# Shaping a minibinder against maleamate amidohydrolase

The binder covers a stretch of bacterial maleamate amidohydrolase where helices display histidines, small aliphatic side chains and a few charges, bordered by loops bearing aromatic rings. The 80-residue minibinder meets this surface mainly with its first and fourth helices. All structures and binding effects here are computed, not measured, and may be mistaken.

Target sequence: MTKQALIVIDIQNDYFAGGKYPLYQPETTTAKTLEAMAIANTKNIPIIHIQHLVSPELGEGLFFYDESEGAEIQKDIMAAAPTSPVVVKRHADCFEKTNLEELLQGMGVEEILLTGMMTHNCVTHTALSPAAEKYTPKVIEECCCTVDPVAHALALDSMQVRGIAMVSIENAFS

Starting binder: RNFLFDFHDFMLYVLGYDIGYGSDEYEQLKFLVENFLEAVQEGVSEESLEELKEFIRENYPPERAERIIKYVEEFAELFQ

Modelled complex:
């Protein structure tokens, strides 16, 4: 049995209507991610939340500012795994200067399933991270979104060309 | 705004890697992307946009080039 972890990347309020950087149909992605999280919970597969934070010192016009409502993980996502670890990051790559590696090793994880936002940014940079190679990253494409469908499709293409597997919710869990 | 950083990163560190990091083609892409981004910030982008699109047509497979060009055009529209 391959030990998996489900990584839920940056599903935070600023990406939704009324936030500072609304994405293309983020509610659809959220619903699919909740579906994947329910399967993970049924199979006792660990779930890890990723929360991106931005310091106000970096200037105006950004999003996910420290202590803002916009930076909070979306409430339904948090409620679906309320005791799961939250990894805070400040770079696109979820491994960069975070405790993600320590958590994955402590859990004995062999494979990571990537979900969340944005497909072409944090999801892509994490999947292609040298630190991710030992965990055979797979992207659950139904559970990702970004600024528009074109950027989403291009990001999936780029990750596939580099050997990253795209999976459906049905096929993601061992 | 975040749009500029996001576009630069995606074009150069995701899409640009596909044509060969460190190649002459990659360096030309970098030049064209950065030139285009400078122009959009000044509100004048038509010439730099067309140069970038021409490069993409010449350096990516046709179907992929078409999708990249559509992404670039949609980005440019944010500054119209």
């Amino acid at each position: 049995m391959t030990k998996q972890a489900l990584i839920v990347i940056d599903i935070q309020n600023d990406y939704f209507a009324g936030g500072k950087y609304p994405l293309y149909q983020p509610e659809t992605t959220t619903a699919k991610t909740l579906e994947a999280m329910a399967i993970a919970n049924t199979k006792n597969i660990p779930i890890i939340h990723i929360q991106h934070l931005v310091s106000p010192e970096l200037g105006e016009g950004l999003f996910f500012y420290d202590e803002s409502e916009g930076a909070e993980i979306q409430k339904d996502i948090m409620a679906a795994a309320p005791t799961s670890p939250v990894v805070v990051k400040r770079h696109a790559d979820c491994f960069e200067k975070t405790n993600l590696e320590e958590l994955l090793q402590g859990m004995g994880v062999e494979e990571i399933l990537l979900t969340g936002m944005m497909t072409h940014n944090c999801v892509t940079h994490t999947a292609l991270s040298p630190a991710a190679e030992k965990y055979t990253p797979k992207v659950i494409e139904e559970c990702c979104c970004t600024v528009d469908p074109v950027a989403h499709a291009l990001a999936l293409d780029s990750m596939q060309v580099r050997g990253i597997a795209m999976v459906s919710i049905e096929n993601a869990f061992s | 705004r975040n749009f500029l950083f996001d576009f630069h990163d995606f074009m150069l560190y995701v899409l640009g890697y596909d044509i060969g990091y460190g190649s002459d083609e990659y360096e030309q892409l970098k030049f064209l992307v950065e030139n285009f981004l400078e122009a959009v910030q000044e509100g004048v982008s038509e010439e730099s946009l067309e140069e970038l699109k021409e490069f993409i047509r010449e350096n990516y497979p046709p179907e992929r080039a078409e999708r990249i060009i559509k992404y670039v055009e949609e980005f440019a529209e944010l500054f119209q």

Each round makes replacements in the incumbent, the best design so far, and is compared with it.

## The surface around target L154

What does R67F+I68A do? Both binder residues rest on target L154, and R67 also forms a salt bridge with target D157.

Predicted binding is much weaker, and the starting design stays. The variant has no reliable pose. Phenylalanine cannot pair with a charge and alanine covers less of a leucine, so either loss could matter.

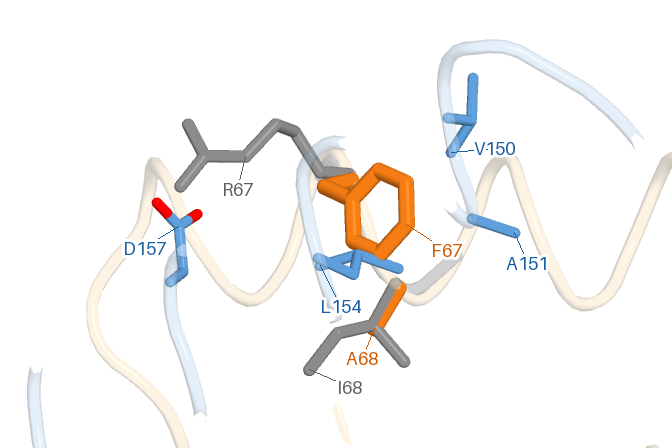
R67F+I68A is overlaid on the earlier pose near target L154 and D157, with old side chains gray, new ones orange and target residues blue. Each close-up shows one of several predicted models, with close polar atoms joined by dashes; some don't hold up in repeat predictions, and the text doesn't count them.

How about F10H+R64H? Binder F10 lies against target H120, L154 and A155, while R64 hydrogen-bonds to target S158.

The pair is dropped, with far weaker predicted binding and an uncertain placement. Histidine may be too polar for the site of F10, or too short to stand in for R64.

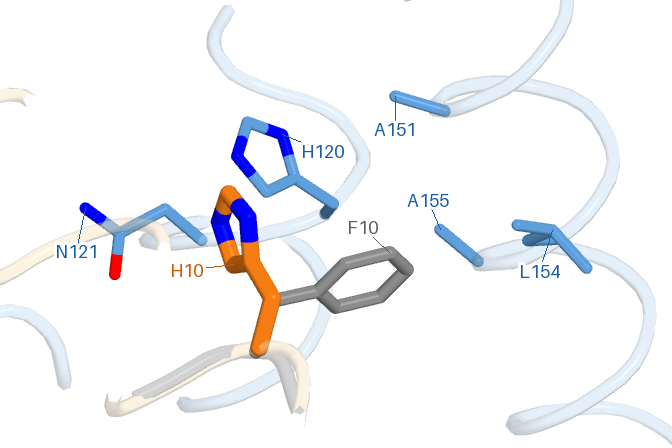
F10H is overlaid on the earlier pose beside target H120, L154 and A155.

## The target's loops and histidines

What follows from N2Y+Q28E? Binder N2 touches target Y21, L62 and F63 and hydrogen-bonds to the backbone of G61. Q28, in the binder's second helix, has no lasting contact.

Predicted binding becomes much stronger, and this is the new incumbent. Y2 gives up the G61 bond but keeps the packing, reaches target M118 and hydrogen-bonds to N121. A large ring with a polar tip plausibly suits this hydrophobic corner. E28 stays out of contact, making Y2 the likelier cause, though it is not tested alone.

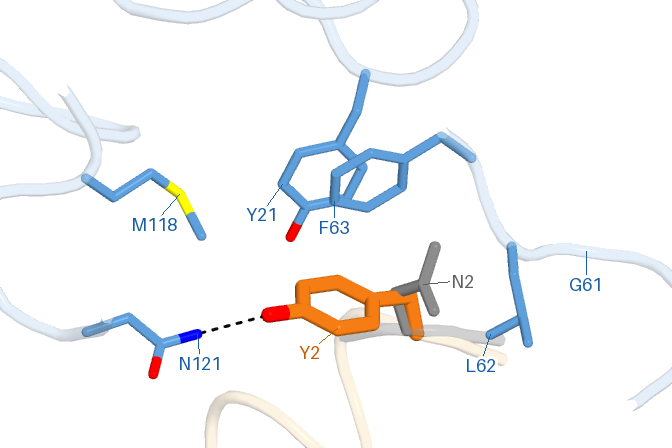
N2Y is shown among target Y21, L62, F63, M118 and N121.

And F3R+F75Y? Binder F3 only grazes target Y21, and F75, in the fourth helix, makes no regular contact.

The incumbent holds, as predicted binding is far weaker. No dependable pose emerges, and the sparse original contacts do not explain the drop.

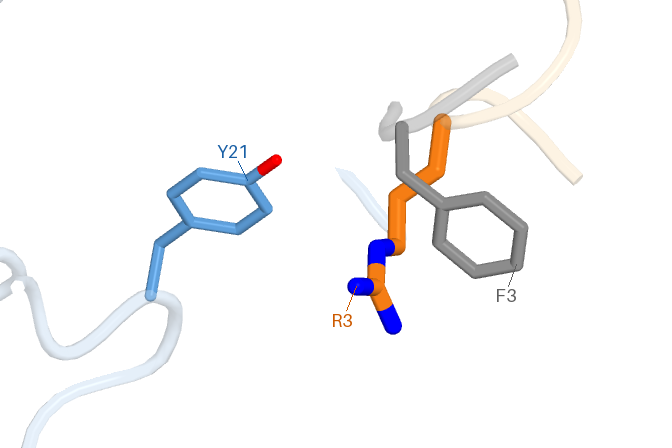
F3R is overlaid on the earlier pose next to target Y21.

What happens with F3R+Y13F? Binder F3 brushes target Y21, and Y13 lightly touches target H125 and R162.

Predicted binding is about the same, so neither is kept. R3 packs on target Y21, while F13 settles on H125 and bonds to R162 through a backbone hydrogen bond. The binder's own Y21 also bonds to R162, but binder D18 loses its links to target S158 and R162. Gains and losses may cancel.

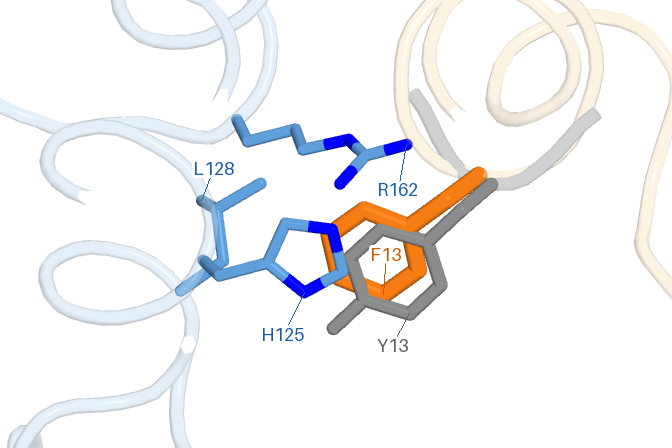
Y13F is shown with target H125, L128 and R162.

What about F3R+D6Q+Y13F? Besides the light contacts of F3 and Y13, this alters binder D6, which packs against target H120 and hydrogen-bonds to it.

This combination gives weaker predicted binding and is set aside. R3 and F13 still pack, but Q6 bonds to target N121 instead of H120, and binder Y2 loses target L62. Only D6Q separates this variant from the previous one, so it accounts for the decline. A short carboxylate probably suits H120 better than a longer, neutral amide.

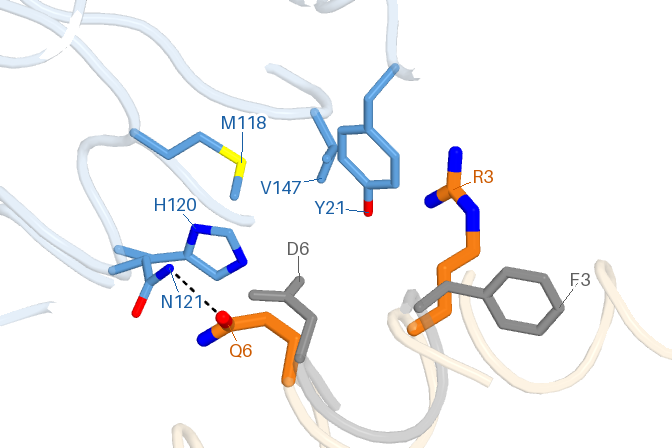
D6Q and F3R are shown near target Y21, H120 and N121.

How does Y13F+F75Y fare? Binder Y13 skims target H125 and R162, while F75 has no steady partner on the target.

Predicted binding is much weaker, leaving the incumbent in place. F13 makes the same contacts as in F3R+Y13F, and Y75 makes no steady ones. Both variants containing F75Y fare poorly, so the added hydroxyl may disturb the binder's own packing, something the interface contacts cannot show.

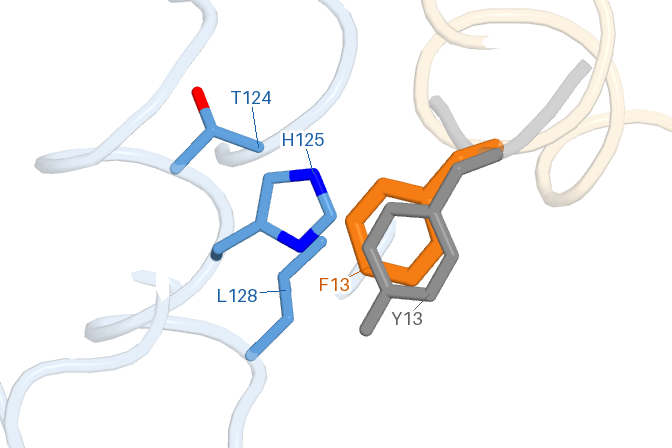
Y13F is shown beside target T124, H125 and L128.

What comes of D6Q+Y13F? Binder D6 holds target H120, and Y13 sits loosely by target H125 and R162.

Far weaker predicted binding rules it out, and no convincing pose is found. Losing the aspartate is again a likely cost. The same pair suffers less with F3R present, suggesting that R3 helps in that setting.

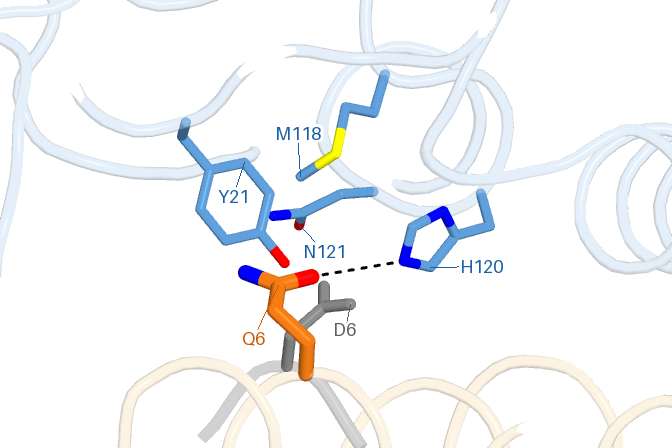
D6Q is shown near target M118, H120 and N121.

## The target helix from V150 to R162

What is the effect of L15M+R67H? Both binder residues lean on target L154, with R67 also paired to target D157.

Predicted binding turns out much weaker, and the incumbent stays. M15 and H67 still touch L154, but the salt bridge disappears. Binder F10, V14 and D18 also lose contacts with target A155, T124 and S158, respectively. The missing charge or a shift in the first helix could be responsible.

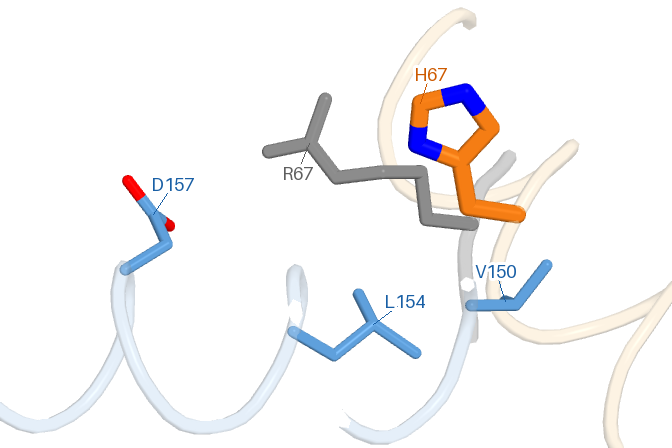
R67H is shown with target V150, L154 and D157.

Where does F3Y+R64N lead? Binder F3 is just within reach of target Y21, and R64 hydrogen-bonds to target S158.

It leads to weaker predicted binding and is not adopted. Y3 packs on target Y21, but N64 merely grazes L154, and binder D18 lets go of target S158 and R162. Binder Y13 and V14 gain backbone hydrogen bonds, apparently without compensating. Asparagine may lack the reach needed at position 64.

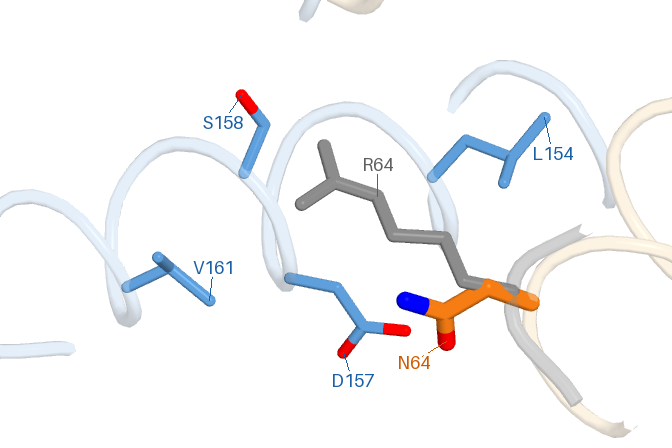
R64N is shown near target L154, D157 and S158.

What does D9N+V14E bring? Binder D9 hydrogen-bonds to target H125. V14 packs on target T124 and has a backbone hydrogen bond with R162.

Predicted binding is far weaker, with no trustworthy pose, so the pair is discarded. Glutamate may bury a charge where valine fits, and asparagine may be a poorer partner for the histidine. The two effects cannot be separated.

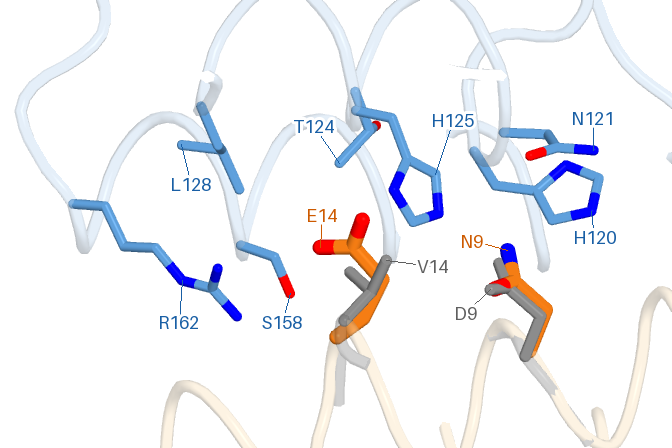
V14E and D9N are overlaid on the earlier pose near target T124, H125 and R162.

And D6N+D18F+R67W? Binder D6 bonds to target H120, D18 to target S158 and R162, and R67 to target D157 while resting on L154.

The incumbent remains, since predicted binding is much weaker and the variant cannot be placed with confidence. Removing these charges together probably costs too much polar pairing, though the bulky new rings could also interfere.

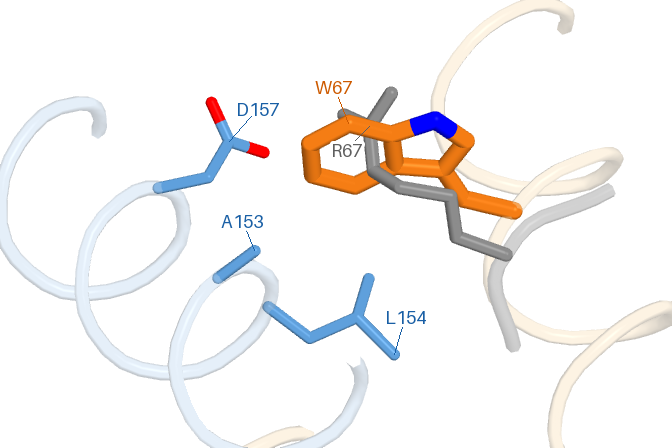
R67W is shown beside target A153, L154 and D157.

What happens under Y13Q+D18H? Binder Y13 has slight contact with target H125 and R162. D18 hydrogen-bonds to target S158 and forms a salt bridge with R162.

Predicted binding is stronger, and both replacements enter the incumbent. Q13 touches the same residues just as lightly, and H18 has no persistent contact. Binder E74 gains packing on target V150, while V14 loses its backbone bond to R162. These contacts do not explain the gain, but the D18 salt bridge appears dispensable.

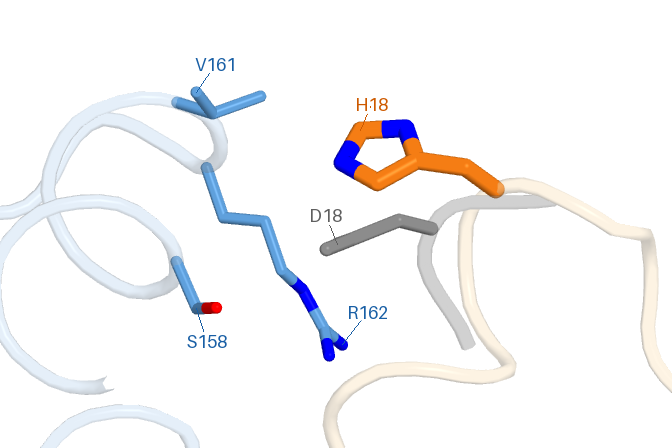
D18H is shown with target S158, V161 and R162.

## The first helix and the edges of the site

How about Y2F+F10Y? Binder Y2 packs on target Y21, L62 and F63 and hydrogen-bonds to N121. F10 sits against target H120, L154 and A155.

Much weaker predicted binding leaves the incumbent unchanged, and the pose is unresolved. Position 2 loses a hydroxyl that can bond to N121, while position 10 gains one in a largely nonpolar spot. Either could be costly.

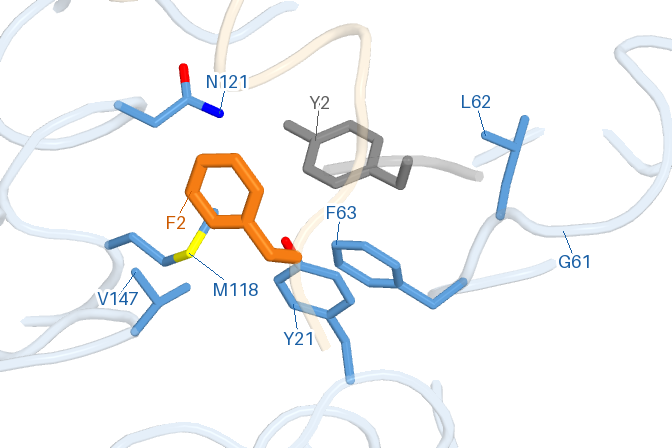
Y2F is overlaid on the earlier pose among target Y21, L62, F63 and N121.

What results from F3R+Q13F+E74Q? Binder F3 now packs on target Y21, and Q13 grazes target H125 and R162. E74 touches target V150 but lies near the like charge of D148.

Predicted binding is stronger, making this the incumbent. R3 keeps the packing on target Y21. F13 covers target H125 and L128, with a backbone hydrogen bond to R162, and Q74 hydrogen-bonds to D148. Turning repulsion into a hydrogen bond is a plausible contributor, especially as R3 with F13 brings no gain in an earlier background. No single replacement is isolated, however.

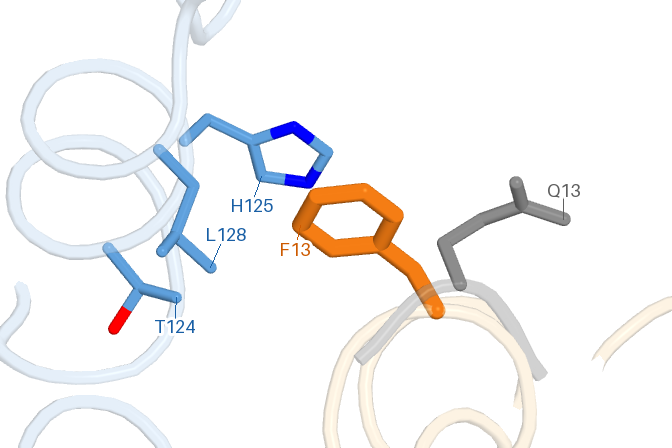
Q13F is shown against target T124, H125 and L128.

What does F5R+D6Q do? Binder F5 has no stable target contact, while D6 packs on and bonds to target H120.

Predicted binding is far weaker, so neither is carried forward. R5 stays off the target, and Q6 leaves H120 for N121. This fits the earlier cost of D6Q, although losing F5 might also unsettle the binder.

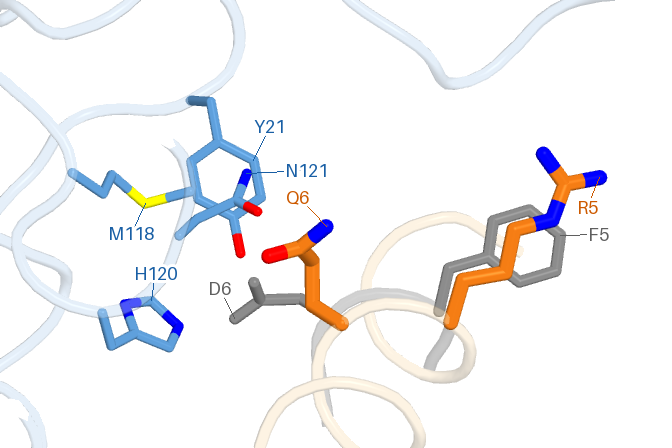
D6Q and F5R are shown near target H120 and N121.

## What this target wants

The best design carries N2Y+F3R+Y13F+D18H+Q28E+E74Q, and its predicted binding is much stronger than that of the start.

Final binder: RYRLFDFHDFMLFVLGYHIGYGSDEYEELKFLVENFLEAVQEGVSEESLEELKEFIRENYPPERAERIIKYVEQFAELFQ

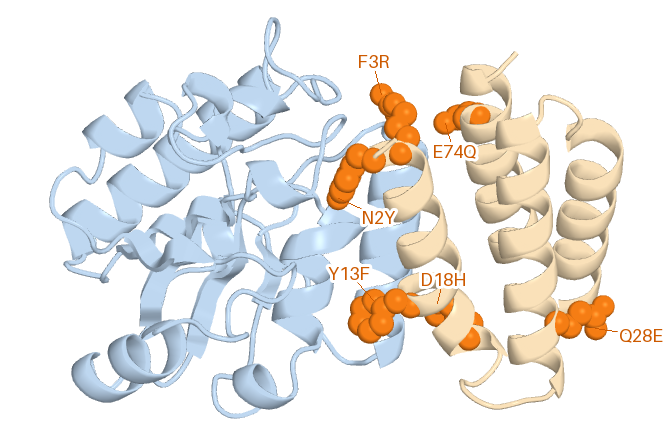
The final complex shows the target in pale blue, the binder in pale orange and side chains that differ from the start as orange spheres.

Along the binder's first helix, the predictions favor tyrosine at position 2, filling the target's loop corner and bonding to N121. They favor aspartate at 6 for target H120 and, less certainly, at 9 for H125. Phenylalanine suits position 10, against target H120, A151 and L154, and position 13, against H125 and L128. Binder R3 rests on target Y21, and in the final model H18 meets target S158 and V161.

Target L154 is also covered by binder L15, R67, I68 and Y71, which argues for hydrophobic groups or long aliphatic stems there. The best design keeps arginines at 64 and 67, with R64 now pairing with target D157, and places a neutral amide at 74 beside target D148.

The clearest replacement to avoid is D6Q. Judging from combined replacements, the predictions also disfavor polar rings at binder position 10, glutamate at 14, shorter side chains at 64, rings at 67 and tyrosine at 75, even though that last position makes no steady contact with the target.